Scientist: A lone phenylalanine lies among valines and arginines at this site on a nuclear transport factor 2 family protein from Amycolatopsis. The binder is a 66-residue miniprotein.

The target sequence is: MAHEELIDLEQQGWQALMATPAAARKFYDSVFDDRVVVLLSDLPPIRARDEALDALCGAVWEEFRLHGLRCVQVSEGTGVVRYSIAATRSALPYSAQVSSVYARRAGGWKLTFHQRTRR

The starting binder is: DIEKIKIKFSYNGEIVYLVIVIDPGTKIVYIEVDRDLRKKYGNKDLVKEIYEIFKFIFKDFELVEK

In silico complex, binder last:
């Protein structure tokens, strides 16, 4: 089921973030669409792949918990994953509302949009 | 069912709030940009740039401008 696969991909991303920066970078490099857009809190939009990798993979993540994790497949080729997260980011509390959009490409589902809005 | 994603980001030193509206039935996506922000920038760089940022995010959908 496509929605199970997209939920698994989103969870794998957080598991990689908690593991090591290298593991996180490898994971996101494999799933980022060529035109990925990343929106992090109150920062300007990130539209360059390498900048997006640096922004997502630079912090040390611990003790994460996802709440209300759900996927809405809005078309055969597009799914939206939404949830809230509570975690420790570089030794400080972090919480956010998160939305990710995946698009089906020839090589599988690719992350086209990832946004976090801190609470 | 209509899916709405509320987003917040920084542009030119200002905080932008907008809503991405996804209609699976029509396969149309559009962006609701706050009226005060639209008046401040008119139909200039910010509004066009917002649409360019989101142009290719949704496969099988047509992004339309309001």
């Amino acid at each position: 089921m496509a929605h199970e696969e997209l939920i698994d991909l989103e969870q794998q991303g957080w598991q990689a973030l908690m593991a090591t920066p290298a593991a996180a970078r490898k994971f996101y490099d494999s799933v980022f669409d060529d035109r990925v857009v990343v929106l992090l809190s109150d920062l300007p939009p990130i539209r360059a792949r390498d900048e997006a990798l640096d922004a997502l993979c630079g912090a040390v993540w611990e003790e994460f918990r996802l709440h209300g994790l759900r996927c809405v497949q809005v078309s055969e080729g597009t799914g939206v994953v939404r949830y809230s997260i509570a975690a420790t980011r570089s030794a400080l509390p972090y919480s956010a509302q998160v939305s990710s959009v995946y698009a089906r490409r020839a090589g599988g589902w690719k992350l086209t949009f990832h946004q976090r809005t801190r609470r | 069912d209509i899916e709405k994603i509320k987003i917040k980001f920084s542009y030119n030193g200002e905080i932008v709030y907008l809503v991405i509206v996804i209609d699976p039935g029509t396969k149309i996506v559009y962006i609701e940009v706050d009226r005060d922000l639209r008046k401040k920038y008119g139909n200039k760089d910010l509004v066009k740039e917002i649409y360019e940022i989101f142009k290719f995010i949704f496969k099988d959908f047509e992004l339309v401008e309001k």

How do they meet?

Colleague: None of these binders has been made or assayed, so structures and outcomes alike are predictions. The binder's first strand runs from target Arg82 to the target loop around Asp42. Its second helix and the following loop cover target Val37, Val74, Val101 and Phe113. Each trial modifies the best design so far, the template, and is compared with it.

Scientist: Does Ser10→Ile + Glu49→Tyr outperform the starting binder?

Colleague: Yes, it is predicted to outperform it. Ile10 keeps serine's backbone hydrogen bond to target Leu43 and its packing on target Leu43 and Pro44, and takes over from binder Ile15 against target Asp42. Tyr49 rests on target Pro45, where glutamate had no lasting contact. Either substitution may help by covering more of this loop. Both enter the template.

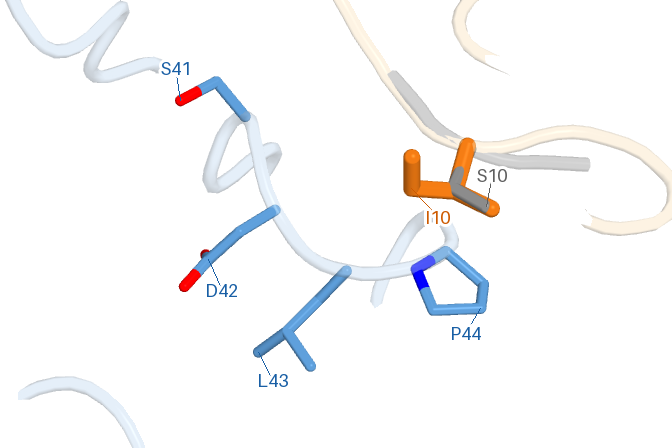
Ser10→Ile beside target Asp42, Leu43 and Pro44, with the old side chain gray, the new one orange and target residues blue. In every panel, a dashed line is a polar contact in that particular model; the text goes by what most predictions agree on, which may be fewer bonds.

Scientist: Does Glu52→Val + Phe54→Leu reduce binding?

Colleague: Yes, it reduces predicted binding, so the template stays. Position 52 only grazes target Arg47 either way, but Leu54 loses the phenylalanine's packing against target Phe113. Binder Ile53 and Ile57 also lose contacts, though the first strand gains some. Leucine may be too short to replace the ring.

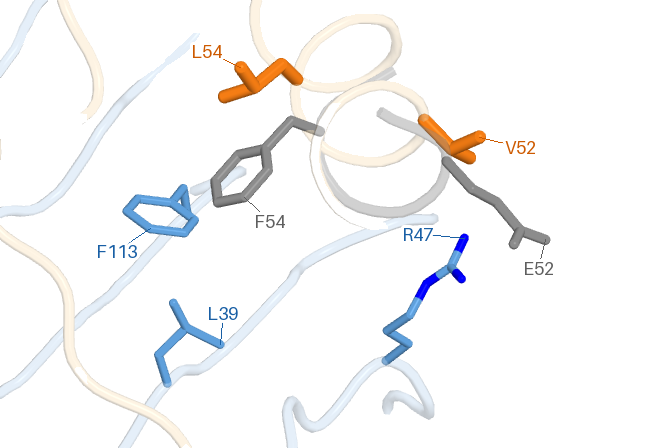
Glu52→Val + Phe54→Leu with target Leu39, Arg47 and Phe113.

Scientist: Would Tyr49→Arg + Phe54→Tyr be a gain or a loss?

Colleague: A large predicted loss, and neither is kept. Arg49 gives up the contact with target Pro45, while Tyr54 still meets target Phe113. Binder Lys59 ends up near the like charge of target Arg105. A hydroxyl in nonpolar surroundings could be costly, but this trial cannot separate that from the arginine's effect.

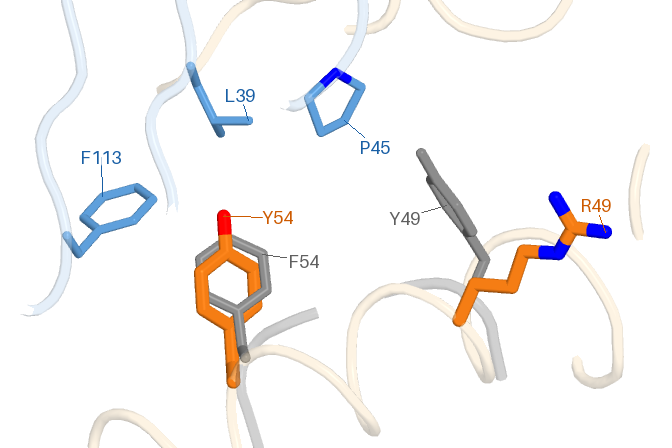
Tyr49→Arg + Phe54→Tyr with target Leu39, Pro45 and Phe113.

Scientist: How does Phe9→Leu + Ile53→Met fare against the template?

Colleague: It fares better in the predictions and becomes the template. Leu9 only brushes target Leu39 and Pro45, where phenylalanine packed, and Met53 meets target Val37, Pro45 and Arg47 as isoleucine did. Binder Lys8 gains a backbone hydrogen bond to target Gln115, while Ile10 loses its bond to target Leu43. Perhaps the smaller leucine and flexible methionine let the binder settle differently.

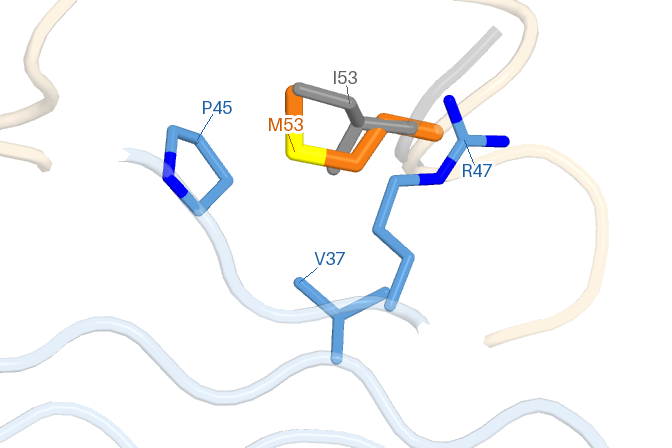
Ile53→Met with target Val37, Pro45 and Arg47.

Scientist: If we make Ile7→Val + Pro24→Met + Ile57→Val, do we lose affinity?

Colleague: No, we are predicted to gain it, and all three carry forward. Val7 eases away from target Phe113, and Met24 lies on target Val74 as proline did. Val57 loses target Val37 but holds target Val101, Thr112 and Phe113. These contacts don't explain the improvement.

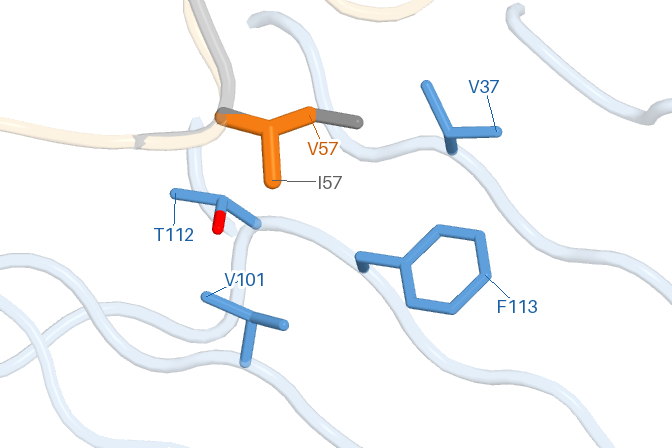
Ile57→Val with target Val37, Val101, Thr112 and Phe113.

Scientist: What happens to binding with Arg38→Lys + Glu52→Asp + Phe56→Asn?

Colleague: It is expected to stay put, so the template is unchanged. Position 38 has no stable target contact either way. Asp52 adds a salt bridge to target Arg47, and Asn56 adds a hydrogen bond to target Arg35 while still packing there. Such polar pairs compete with water, which may leave little net benefit.

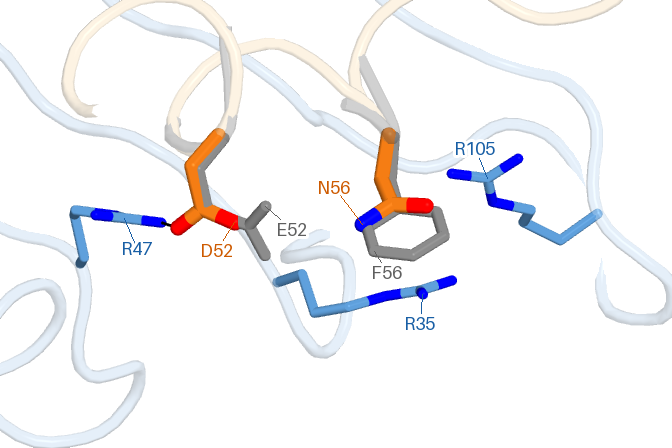
Glu52→Asp + Phe56→Asn with target Arg35, Arg47 and Arg105.

Scientist: Does Glu52→Gln + Phe61→Lys outperform the template?

Colleague: No, it is predicted to underperform badly and is dropped. In the template, Glu52 makes a backbone hydrogen bond to target Arg47, and Phe61 covers target Val74 and Ser75. The variant cannot be placed reliably, so its contacts are unknown. Lysine plausibly makes a poor replacement for a ring lying on valine.

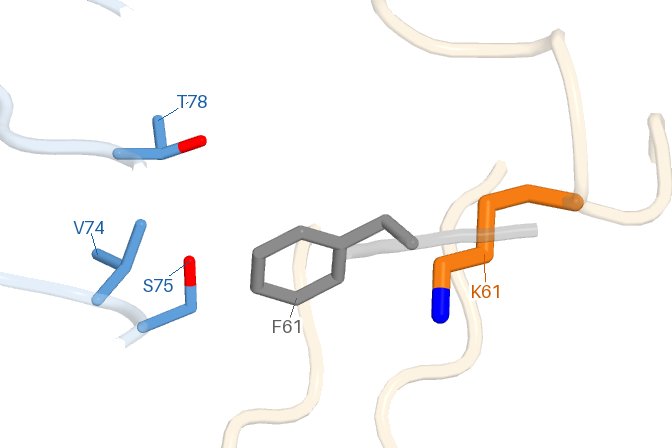
Phe61→Lys with target Val74, Ser75 and Thr78, the variant overlaid on the template's pose.

Scientist: Does Phe58→Leu + Phe61→Val reduce binding?

Colleague: Yes, modelled binding falls, and both phenylalanines stay. Leu58 only skims target Val101, and Val61 hardly reaches target Val74 and Ser75, all surfaces the rings packed against. Binder Asp60 also loses its hydrogen bond to target Ser75. Both replacements are nonpolar, which suggests that size or shape matters at one or both positions.

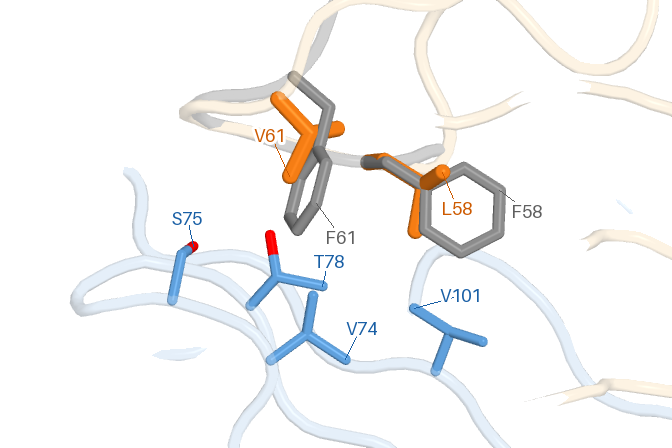
Phe58→Leu + Phe61→Val with target Val74, Ser75, Thr78 and Val101.

Scientist: Would Met53→Asp + Lys59→His be a gain or a loss?

Colleague: A large computed loss, so neither carries forward. Asp53 forms a salt bridge with target Arg47 but abandons target Val37 and Pro45. His59 packs near lysine's old place without its hydrogen bonds to target Ser75, Thr78 and Arg104. The new charge pair apparently cannot repay the lost packing and hydrogen bonds.

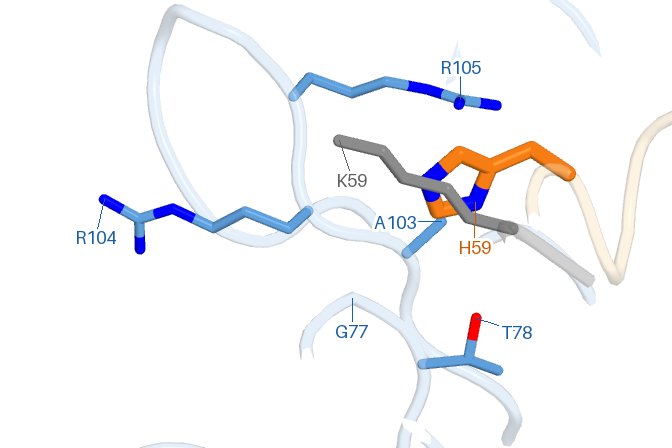
Lys59→His with target Gly77, Thr78, Ala103, Arg104 and Arg105.

Scientist: How does Ile22→Pro + Lys59→Arg fare?

Colleague: It fares far worse in the predictions and is set aside. Pro22 still touches target Val74, but proline lacks an amide hydrogen and may disturb the binder's second strand. Arg59 trades lysine's hydrogen bonds for a salt bridge to target Asp33, and sits near the positive target Arg105. Either substitution could be responsible.

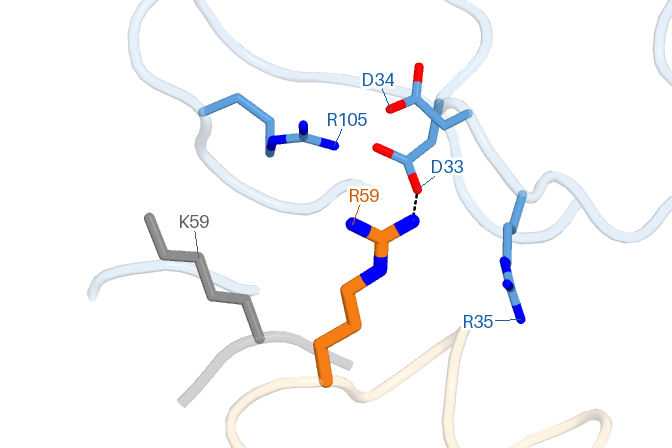
Lys59→Arg with target Asp33, Asp34, Arg35 and Arg105, the template overlaid on the variant's pose.

Scientist: If we make Glu3→Val + Lys27→Phe, do we lose affinity?

Colleague: Yes, predicted affinity falls sharply, and the template stands. Val3 still lies against target Val72 and Arg82, but loses the salt bridge to that arginine. Phe27 settles on target Val74, which lysine only grazed, while binder positions 3 and 24 leave it. The missing charge pair is a plausible cause, as is crowding by the new ring.

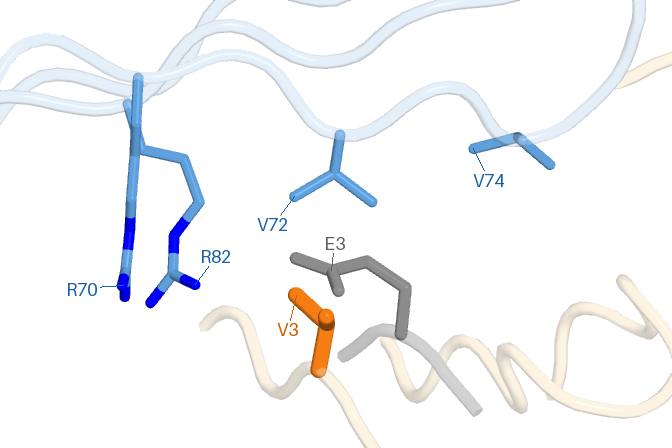
Glu3→Val with target Arg70, Val72, Val74 and Arg82.

Scientist: What happens to binding with Ile15→Tyr + Glu52→Asp?

Colleague: Predicted binding stays about level, and neither is adopted. Tyr15 hydrogen-bonds to target Asp42, where isoleucine had no persistent contact, and Asp52 again pairs with target Arg47. As before, extra polar contacts may only just repay the cost of shedding water.

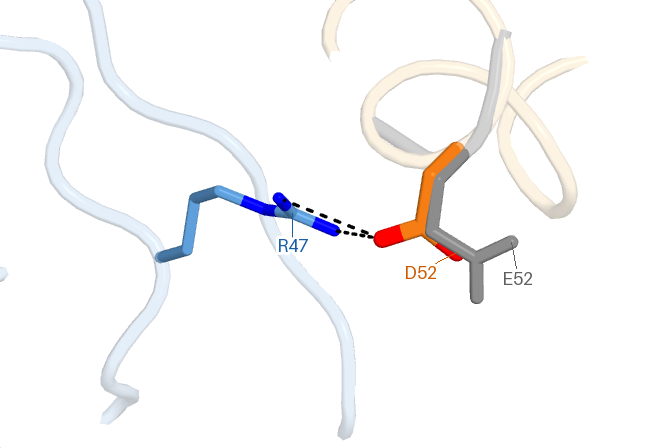
Glu52→Asp with target Arg47.

Scientist: Does Lys6→Glu + Phe61→Trp outperform the template?

Colleague: No, it is computed to underperform and is left behind. Position 6 keeps its backbone hydrogen bond to target Gln115 despite the charge reversal. Trp61 loses the packing on target Val74 and Ser75, and binder Glu3 and Met24 also come off that valine. Tryptophan may be too bulky here, though the charge change could contribute.

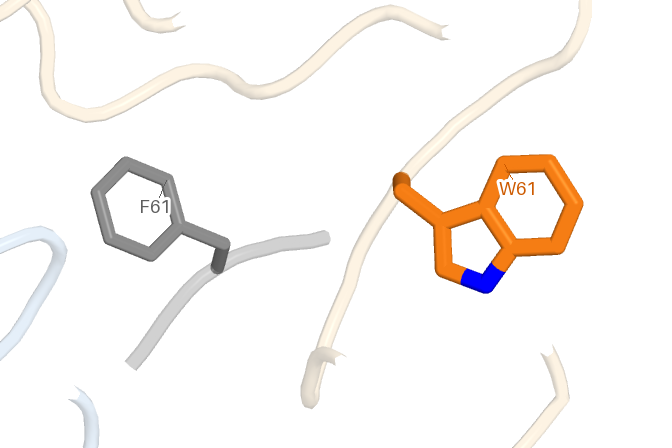
Phe61→Trp, the template overlaid on the variant's pose, with no target residue near enough to draw.

Scientist: Does Glu14→Tyr + Glu52→Asp + Phe56→Asn reduce binding?

Colleague: No, predicted binding holds, but without a gain the template remains. Neither residue at position 14 engages the target steadily. Asp52 swaps a backbone hydrogen bond to target Arg47 for a salt bridge, and Asn56 again hydrogen-bonds to target Arg35. Position 56 appears not to need its ring.

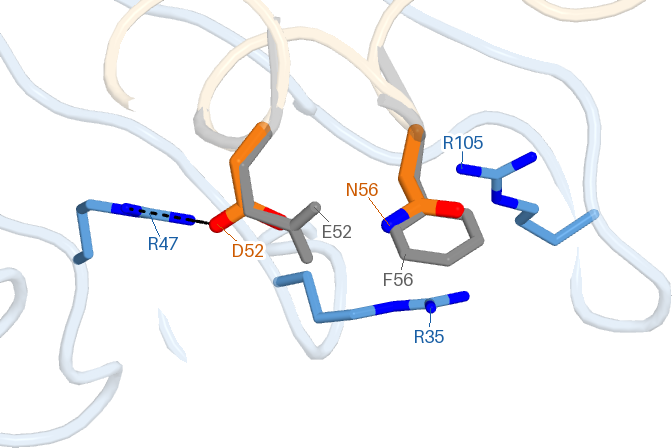
Glu52→Asp + Phe56→Asn beside target Arg35, Arg47 and Arg105.

Scientist: Would Val7→Tyr + Phe54→Asn be a gain or a loss?

Colleague: A heavy predicted loss, so both are discarded. In the template, Val7 lightly touches target Leu39, Phe113 and Gln115, and Phe54 rests on target Phe113. No dependable arrangement emerges for the variant. Tyrosine might crowd this patch, and asparagine might leave it poorly covered, but there are no contacts to confirm either idea.

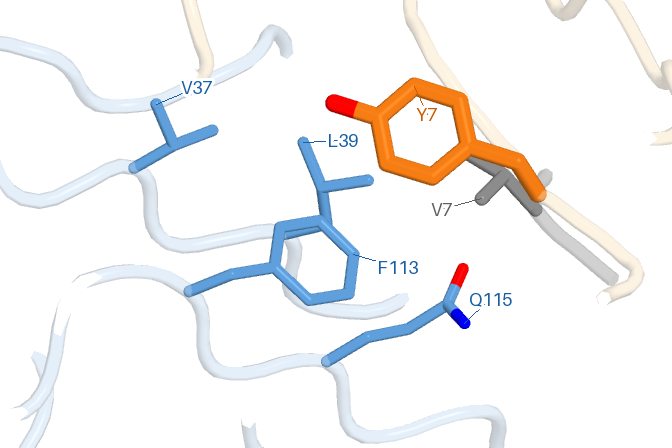
Val7→Tyr with target Val37, Leu39, Phe113 and Gln115, the variant overlaid on the template's pose.

Scientist: How does Val57→Thr + Phe58→Met fare?

Colleague: It is predicted to fare worse and is not kept. Thr57 retains target Val101 and the backbone hydrogen bond to target Thr112, but stops packing against target Thr112 and Phe113. Met58 keeps target Val101 and adds target Thr78. Threonine resembles valine in shape, so its polarity may be the problem, though losing the neighbouring ring could also matter.

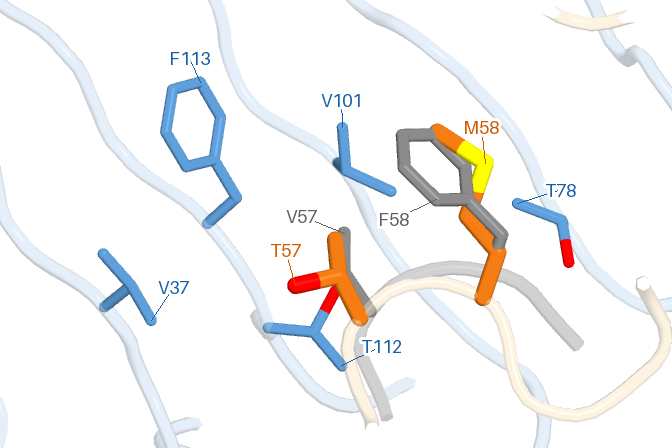
Val57→Thr + Phe58→Met with target Thr78, Val101, Thr112 and Phe113.

Scientist: If we make Glu52→Ala + Phe54→Thr, do we lose affinity?

Colleague: Yes, computed affinity drops steeply, and the template is retained. Ala52 loses the hydrogen bond to target Arg47, and Thr54 no longer reaches target Phe113. Between them, binder Met53 slips off target Pro45 and Arg47, suggesting that this stretch of helix sits less snugly.

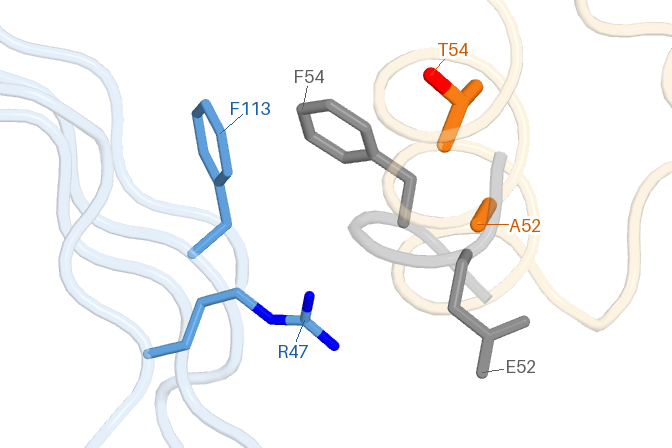
Glu52→Ala + Phe54→Thr with target Arg47 and Phe113.

Scientist: Which design is best overall?

Colleague: The one carrying Ile7→Val + Phe9→Leu + Ser10→Ile + Pro24→Met + Glu49→Tyr + Ile53→Met + Ile57→Val. It is predicted to bind far better than the start, with a confidently modelled interface.

Its sequence is: DIEKIKVKLIYNGEIVYLVIVIDMGTKIVYIEVDRDLRKKYGNKDLVKYIYEMFKFVFKDFELVEK

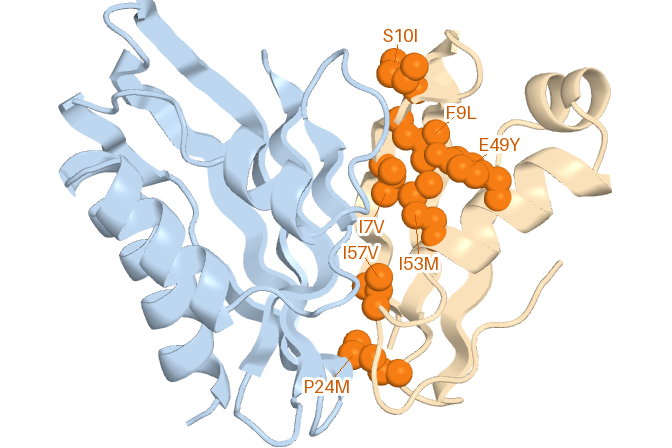
The final complex, with the target pale blue, the binder pale orange and side chains that differ from the start as orange spheres.

Scientist: What does this target want from a binder?

Colleague: The predictions favor well-fitted nonpolar side chains across its sheet, though substitutions always came in groups, so each position's role is inferred. Binder Phe54 and Val57 cover target Phe113, binder Phe58 covers target Val101, and binder Phe61 joins Ile22 and Met24 on target Val74. Binder Met53 spans target Val37 and Pro45, while Leu9 meets target Leu39 and Ile10 meets target Asp42 and Leu43.

Around that packing, they favor an acidic binder Glu3 facing target Arg82, backbone hydrogen bonds from the first strand to target Arg82 and Gln115, and binder Lys59 and Asp60 bonding around target Ser75. Extra polar contacts from binder positions 15, 52 and 56 bring no clear predicted gain.

They argue against replacing binder Phe54 or Phe61, even with another aromatic residue, and against polar side chains at binder positions 53 and 57. Exchanging binder Lys59, putting proline in the second strand and giving up nonpolar packing for a salt bridge also look best avoided.